Student: How does a small helical binder grip a site where greasy and aromatic side chains on strands lie beside charged and polar groups on loops and helices? The target is a phage ABA sandwich domain-containing protein from Propionispora, and the binder is a 90-residue minibinder.

Target sequence: MEQGSPAVQRPGRDLDIQVALKVMGYIWLKHLLQFSAELAVKWLGTADDIEASGGVYVAVKPEQFWALKERENHAEAVPGFSTDQAAAEQVVAEMEKRGCRYDVVTVDNAAAPCRVTFSRNDGETATASGAVMPEAVAKAALAFVACTAAGSR

Starting binder: SLREERIEEIKELLRRLGEDEEIRRELEERFGKRAARPVWLTIRNKVEDLIEKLTLEDAETFKRDMEKERNYEELKEIHRKALRKVEERQ

Folding the sequences together gives this model.
Amino acid sequence: MEQGSPAVQRPGRDLDIQVALKVMGYIWLKHLLQFSAELAVKWLGTADDIEASGGVYVAVKPEQFWALKERENHAEAVPGFSTDQAAAEQVVAEMEKRGCRYDVVTVDNAAAPCRVTFSRNDGETATASGAVMPEAVAKAALAFVACTAAGSR
Amino acid sequence: SLREERIEEIKELLRRLGEDEEIRRELEERFGKRAARPVWLTIRNKVEDLIEKLTLEDAETFKRDMEKERNYEELKEIHRKALRKVEERQ
């Protein structure tokens, strides 16, 4: 029988947002447009975006970021980690920066022929499959960070 | 209704404004490439919420004003005008 949330397992924006938040260091940012007190922009970006703005963008506290509302919280800056080759390569580079080895193989499974494994010298490992490399990479990276206690919190 | 038709026409003008390359470039220059779309969507959504409250007469005037020059300063003015019209009715 099916386990977990099928929506999180499908390639697309929901999966991309999870990769952004849990693997790629994205954080919810806020800034007030100066011409109106009623216009506060909330968007998913990075610490580099804060630095580039000269501190104009501020991070929203973590307990607020899971209350994503489509009209109020914008994730348009999040790359297509689960669908786009170049974006998935950014995820691989991040995992390698954390000390993981990246392995990809083609398996005899018509629905999910791409299998990706991230493994580290301490024995931590995670494997996931997908129809294409970006899907498999996104799922494997999420599985890896979920399994490592030091990285999950 | 005529009112609903005018409001939908204004929304279409707003959507087309967001596809304007010069507006996109100005937003990218002012706010950075990564924040430009979030800024646009934030402003557009607020304007849409405000225009839903306009009378037919105000919507017709608003639409006429919107058909003029389009750049980032006009986007700010579009928001300010919509807010002012709603506040006048209170």
């Amino acid at each position: 029988m099916e386990q977990g949330s099928p929506a999180v397992q499908r390639p697309g924006r929901d999966l991309d947002i999870q990769v952004a938040l849990k693997v790629m260091g994205y954080i919810w940012l806020k800034h007030l447009l100066q011409f109106s007190a009623e216009l506060a922009v909330k968007w998913l970006g990075t610490a580099d975006d804060i630095e580039a703005s000269g501190g104009v963008y501020v991070a929203v506290k973590p307990e607020q970021f899971w209350a994503l509302k489509e009209r109020e919280n914008h994730a348009e800056a999040v790359p297509g980690f689960s669908t786009d080759q170049a974006a998935a390569e950014q995820v691989v580079a991040e995992m390698e920066k954390r000390g993981c080895r990246y392995d990809v193989v083609t398996v005899d499974n018509a629905a999910a022929p791409c299998r990706v494994t991230f493994s580290r010298n301490d024995g931590e490992t995670a494997t996931a499959s997908g129809a294409v490399m970006p899907e498999a990479v996104a799922k494997a990276a999420l599985a890896f960070v979920a399994c490592t206690a030091a990285g999950s919190r | 209704s005529l009112r609903e038709e005018r409001i939908e026409e204004i929304k279409e003008l707003l959507r087309r404004l967001g596809e304007d390359e010069e507006i996109r470039r100005e937003l990218e220059e002012r706010f950075g490439k990564r924040a430009a779309r979030p800024v646009w969507l934030t402003i557009r959504n607020k304007v849409e919420d405000l225009i839903e409250k306009l009378t037919l007469e105000d919507a017709e005037t608003f639409k006429r004003d919107m058909e003029k020059e389009r750049n980032y300063e006009e986007l700010k003015e579009i928001h300010r005008k919509a807010l002012r019209k709603v506040e006048e009715r209170q």

Tutor: It has to cover nonpolar surface while finding partners for any polar groups it buries. Every structure and outcome here comes from a prediction model, and none is a laboratory measurement.

Student: What does R34E do to the starting binder?

Tutor: It is predicted to be strongly deleterious. Binder Arg34 sits in a loop, where it forms a salt bridge with target Asp49, lies against Trp43, and hydrogen-bonds to Tyr26 and the Ala77 backbone. With glutamate, the model finds no reliable placement for the binder, plausibly because a shorter, negative side chain cannot replace those bonds and would repel that aspartate.

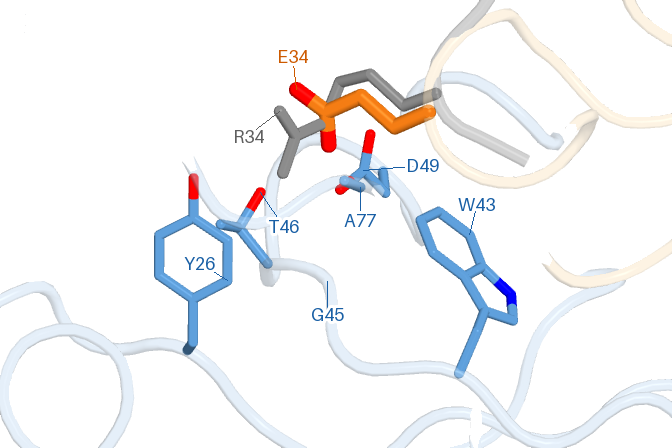
R34E is overlaid on the earlier pose, with the old side chain gray, the new one orange, and target residues including Tyr26, Trp43 and Asp49 blue. The close-ups each come from a single predicted structure, whose polar contacts are dashed; the text counts only contacts that most of the models share.

Student: And W40F, in the binder's third helix?

Tutor: This variant outperforms the start in silico and becomes the running best. Neither aromatic ring keeps a steady contact with the target. Elsewhere, binder Thr42 gains packing against target Leu39 but loses its hydrogen bond to His74. The smaller ring may adjust how the helix sits, though the contacts leave the cause open.

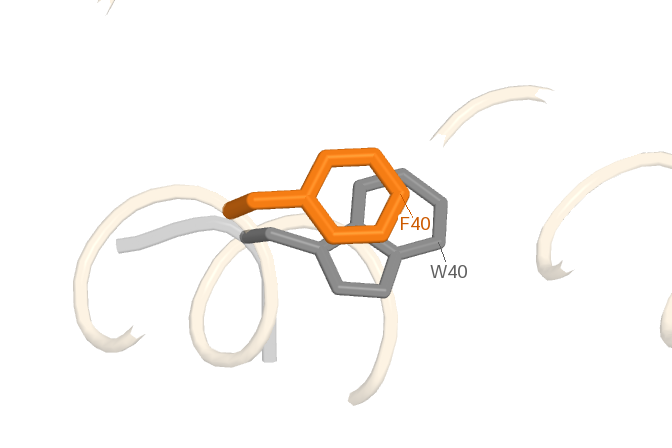
W40F is shown with no target residue near enough to draw.

Student: What about Y72V?

Tutor: It is far inferior to the running best by the score. Tyr72, in the binder's fifth helix, rests against target Phe35, and the valine variant has no dependable pose. A short, branched side chain may fill that space poorly or unsettle the helix.

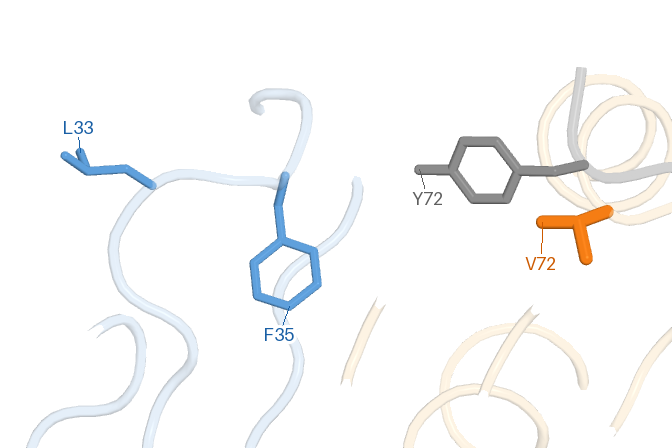
Y72V appears beside target Leu33 and Phe35.

Student: How does K46F fare?

Tutor: It is predicted to diminish binding sharply. In the third helix, both lysine and phenylalanine touch target Leu39. However, the variant loses the salt bridge from binder Glu48 to target Arg71 and the contact from binder Tyr72 to target Phe35, even as binder Asp49 gains a bridge to target Lys69. Perhaps the rigid ring shifts the binder, or the positive charge is missed.

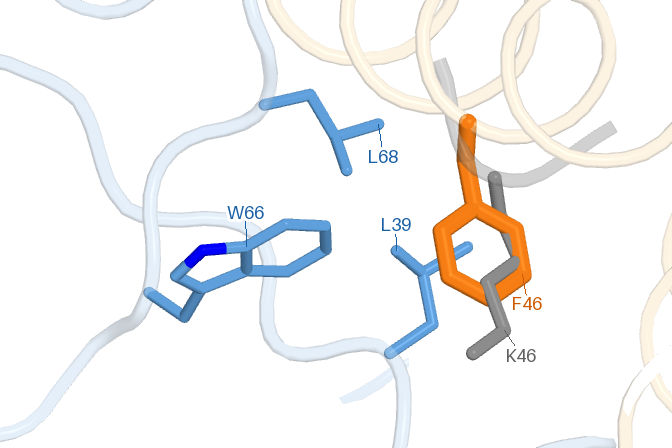
K46F is drawn with target Leu39, Trp66 and Leu68.

Student: And D49Q, at the binder's own Asp49?

Tutor: That underperforms by a wide margin in silico. The third-helix aspartate pairs with target Arg71, whereas glutamine holds no steady contact, and the bridge from binder Glu48 to that arginine disappears too. This patch seems to need a negative charge, which an amide lacks.

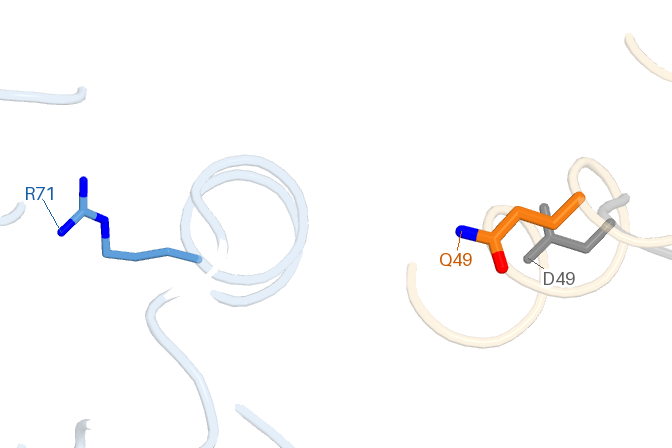
D49Q is shown near target Arg71.

Student: What happens with T42V?

Tutor: The prediction is strongly deleterious. Binder Thr42 nestles against target Leu39 and Val41, yet valine leaves the model unsure where the binder goes. The two side chains are similar in shape, which points to the hydroxyl. Since it makes no steady hydrogen bond to the target in the running best, the contacts don't fully explain the loss.

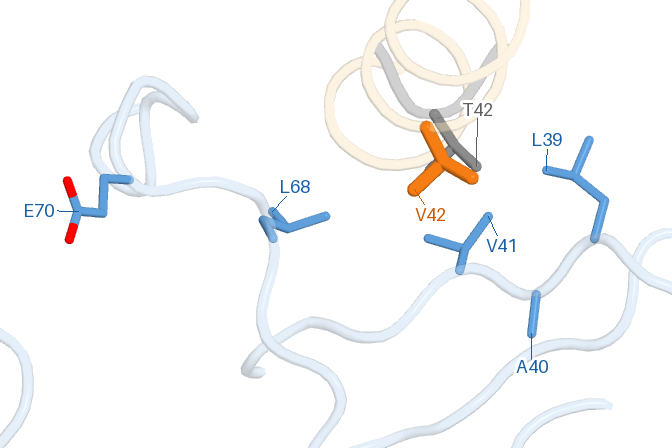
T42V appears among target Leu39, Ala40, Val41 and Glu70.

Student: What does F31I do?

Tutor: By the score it is much inferior. Phe31, in the binder's second helix, lies against target Leu33 and makes a backbone hydrogen bond to Tyr57. The isoleucine variant yields no trustworthy pose. Both residues are hydrophobic, so the ring's reach and flat shape probably matter.

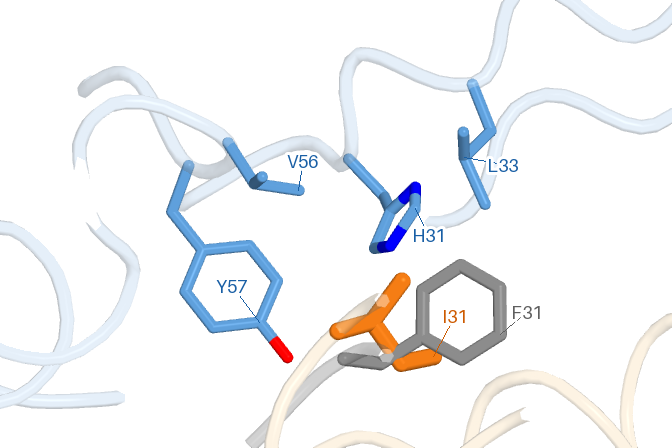
F31I is drawn with target His31, Leu33, Val56 and Tyr57.

Student: And A35G?

Tutor: A35G is predicted to boost binding and is carried forward with W40F. At the start of the binder's third helix, alanine touches target Trp43 and Tyr57. Glycine instead makes a backbone hydrogen bond to Tyr57, while binder Phe31 gives up its own bond to that tyrosine and gains contact with target Val56. Removing the methyl group may let the backbone approach more closely. Binder Glu48 and Tyr72 lose their target contacts here, so those losses alone need not harm a design.

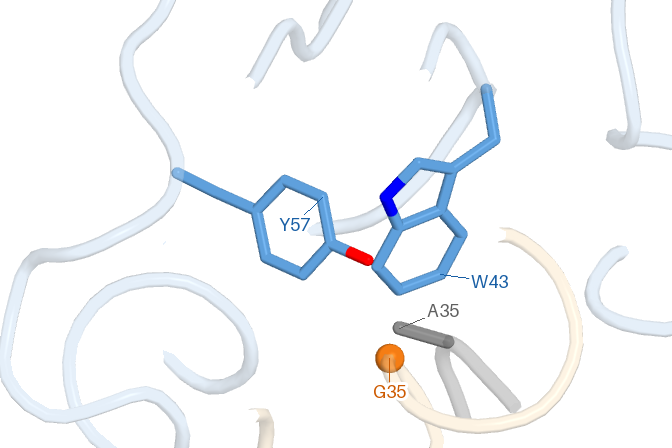
A35G is shown beside target Trp43 and Tyr57.

Student: How does K76I compare?

Tutor: It underperforms the running best in silico. Lys76, in the binder's fifth helix, lies against target Phe35. Isoleucine touches target Leu33 instead, and binder His79 also loses Phe35. Lysine's long, flexible stem may cover that ring better than a branched side chain does.

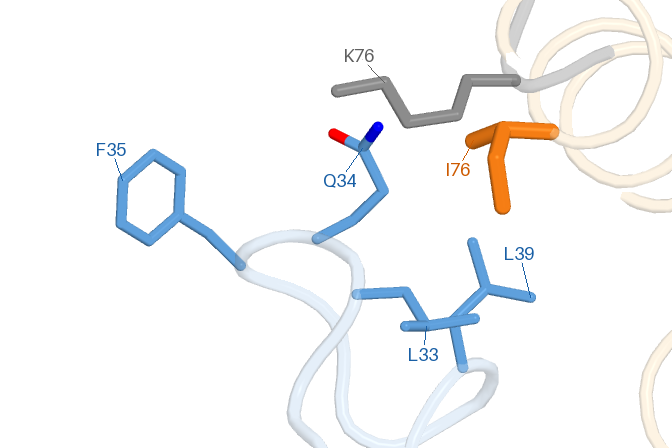
K76I appears with target Leu33, Gln34, Phe35 and Leu39.

Student: What about K46L?

Tutor: Leucine is predicted to be highly deleterious. Binder Lys46 contacts target Leu39, but this variant has no convincing pose. Together with the phenylalanine result, that suggests a greasy neighbor is not reason enough to discard lysine's charge and flexibility.

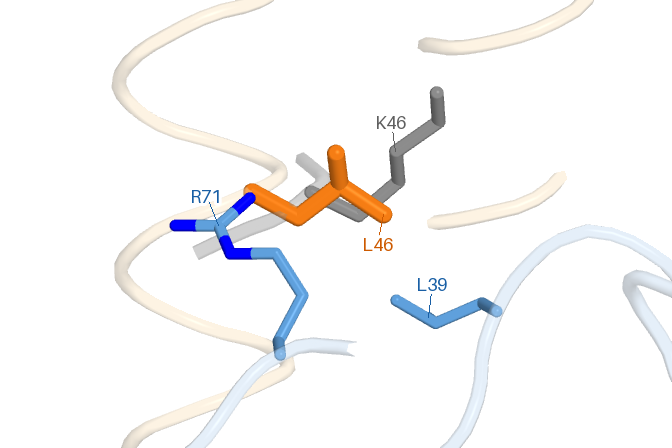
K46L is drawn near target Leu39 and Arg71.

Student: And V47M?

Tutor: It is superior by the score and joins W40F and A35G in the running best. Neither residue at this third-helix position steadily touches the target. The changes appear in the binder's fifth helix: Tyr72 regains target Phe35, Lys76 reaches Ser36, and His79 hydrogen-bonds to Ser36 while leaving Leu39. Methionine may repack the binder so that this helix sits better.

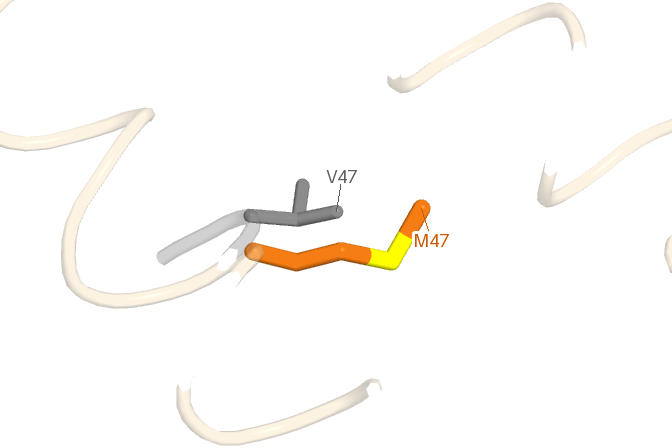
V47M is shown with no target residue within drawing range.

Student: What does R34Q give?

Tutor: A steep drop in predicted binding. Binder Gln34 still touches target Asp49, but arginine's salt bridge, its packing against Tyr26 and Trp43, and its hydrogen bonds to Tyr26 and the Ala77 backbone are gone. A neutral amide apparently cannot stand in for the longer, charged side chain.

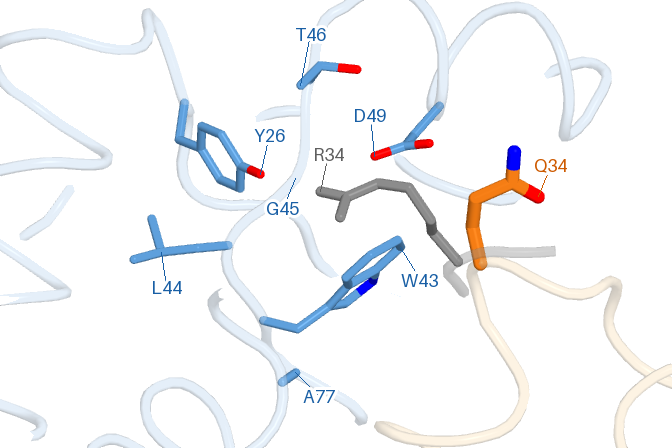
R34Q appears with target Tyr26, Trp43, Asp49 and Ala77.

Student: How about G35W?

Tutor: It underperforms heavily in silico. The binder's tryptophan trades glycine's backbone hydrogen bond for packing against target Leu29, Trp43, Asp49 and Tyr57. Meanwhile, binder Arg34 loses its hydrogen bond to target Tyr26 and its packing against Asp49. The bulky ring probably crowds the arginine, so added contact can come at a neighbor's expense.

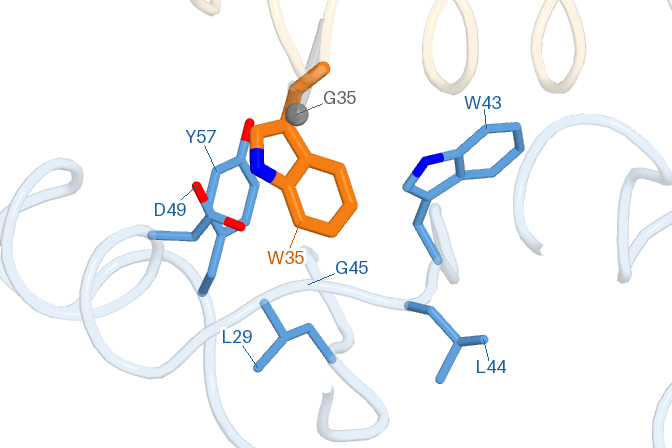
G35W is drawn among target Leu29, Trp43, Asp49 and Tyr57.

Student: And R34T?

Tutor: This variant is far inferior by the score. Binder Thr34 hydrogen-bonds to target Trp43 and Asp49, but it lacks the salt bridge and the bonds to Tyr26 and the Ala77 backbone. Binder Gly35 also loses its bond to target Tyr57. As with glutamate and glutamine, polarity seems insufficient without arginine's reach and positive charge.

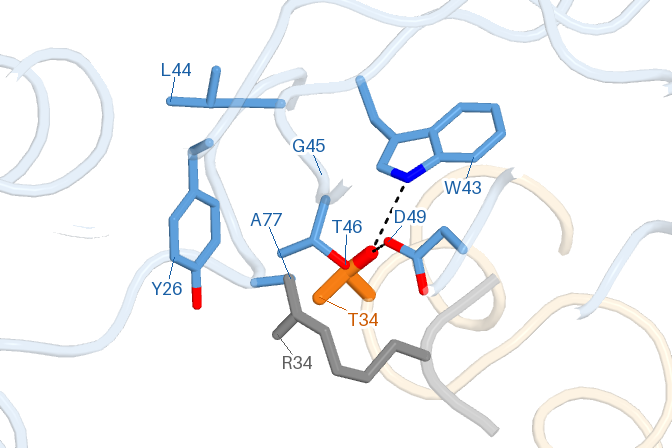
R34T is shown with target Tyr26, Trp43, Asp49 and Ala77.

Student: What does P38A do?

Tutor: It is predicted to be neutral, and the running best keeps proline. In the third helix, binder Pro38 rests on target Trp43 and makes a backbone hydrogen bond to Asn73. Alanine keeps Trp43 and exchanges that bond for contact with His74, while binder Asn45 gains a hydrogen bond to the target's Arg71 backbone. The gains and losses may roughly cancel.

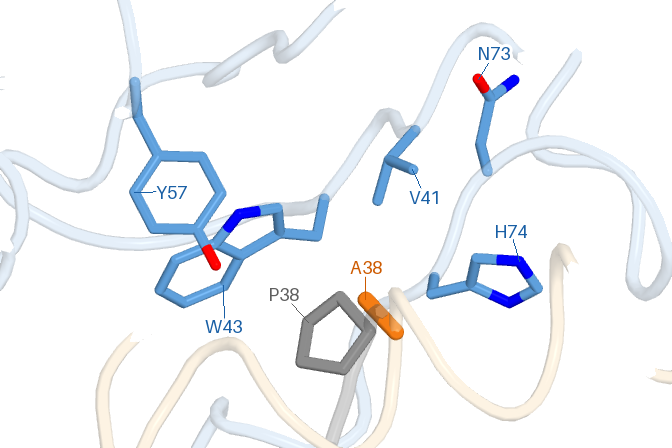
P38A appears beside target Trp43, Asn73 and His74.

Student: And G35R?

Tutor: Arginine there is predicted to diminish binding greatly. Binder Gly35 bonds through its backbone to target Tyr57, whereas the variant cannot be placed with any assurance. Like tryptophan, arginine is probably too large for a spot that accepts alanine and favors glycine.

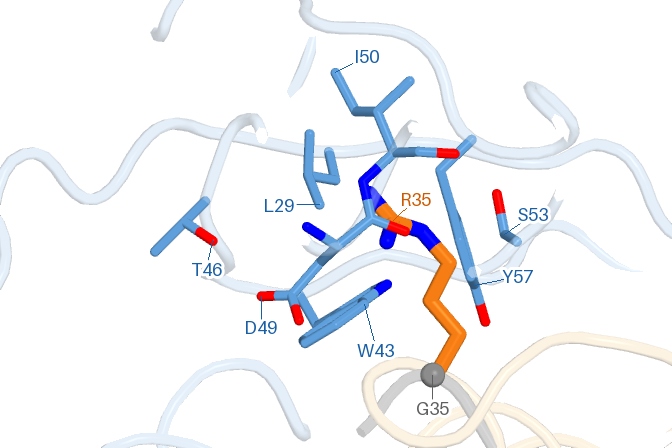
G35R is overlaid on the earlier pose near target Trp43, Asp49, Ser53 and Tyr57.

Student: Which design comes out best overall?

Tutor: The one with A35G+W40F+V47M. It is far superior to the start by the score, and its interface is predicted with confidence.

Final binder: SLREERIEEIKELLRRLGEDEEIRRELEERFGKRGARPVFLTIRNKMEDLIEKLTLEDAETFKRDMEKERNYEELKEIHRKALRKVEERQ

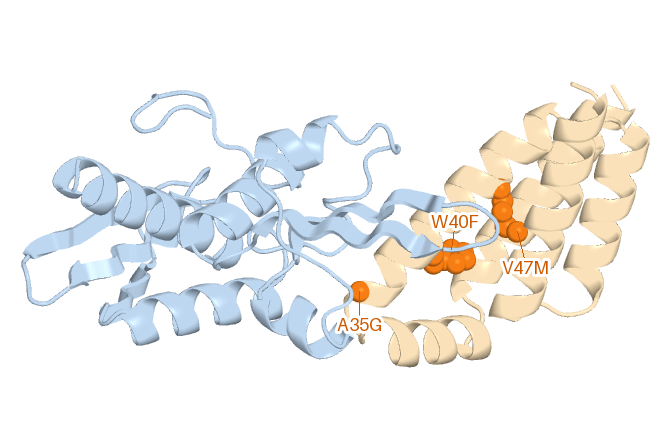
The whole final complex shows the target in pale blue, the binder in pale orange, and side chains that differ from the start as orange spheres.

Student: So what does this target want from a binder?

Tutor: The predictions favor arginine at binder position 34, reaching target Tyr26, Trp43, Asp49 and Ala77, with glycine beside it to bring the backbone up to Tyr57. They favor an aromatic ring at binder 31 against target Leu33 and Val56, threonine at 42 and lysine at 46 over target Leu39, and an acid at binder 49 facing target Arg71. Binder Tyr72 and Lys76 cover target Phe35, with binder His79 bonding to Ser36. Position 38 accepts proline or alanine, while Phe40 and Met47 appear to help indirectly.

The predictions argue against bulk at binder 35, removing the charge at 34 or 49, and shrinking the rings at 31 or 72. They also discourage purely hydrophobic replacements at 42, 46 and 76, even though the target surface there is greasy.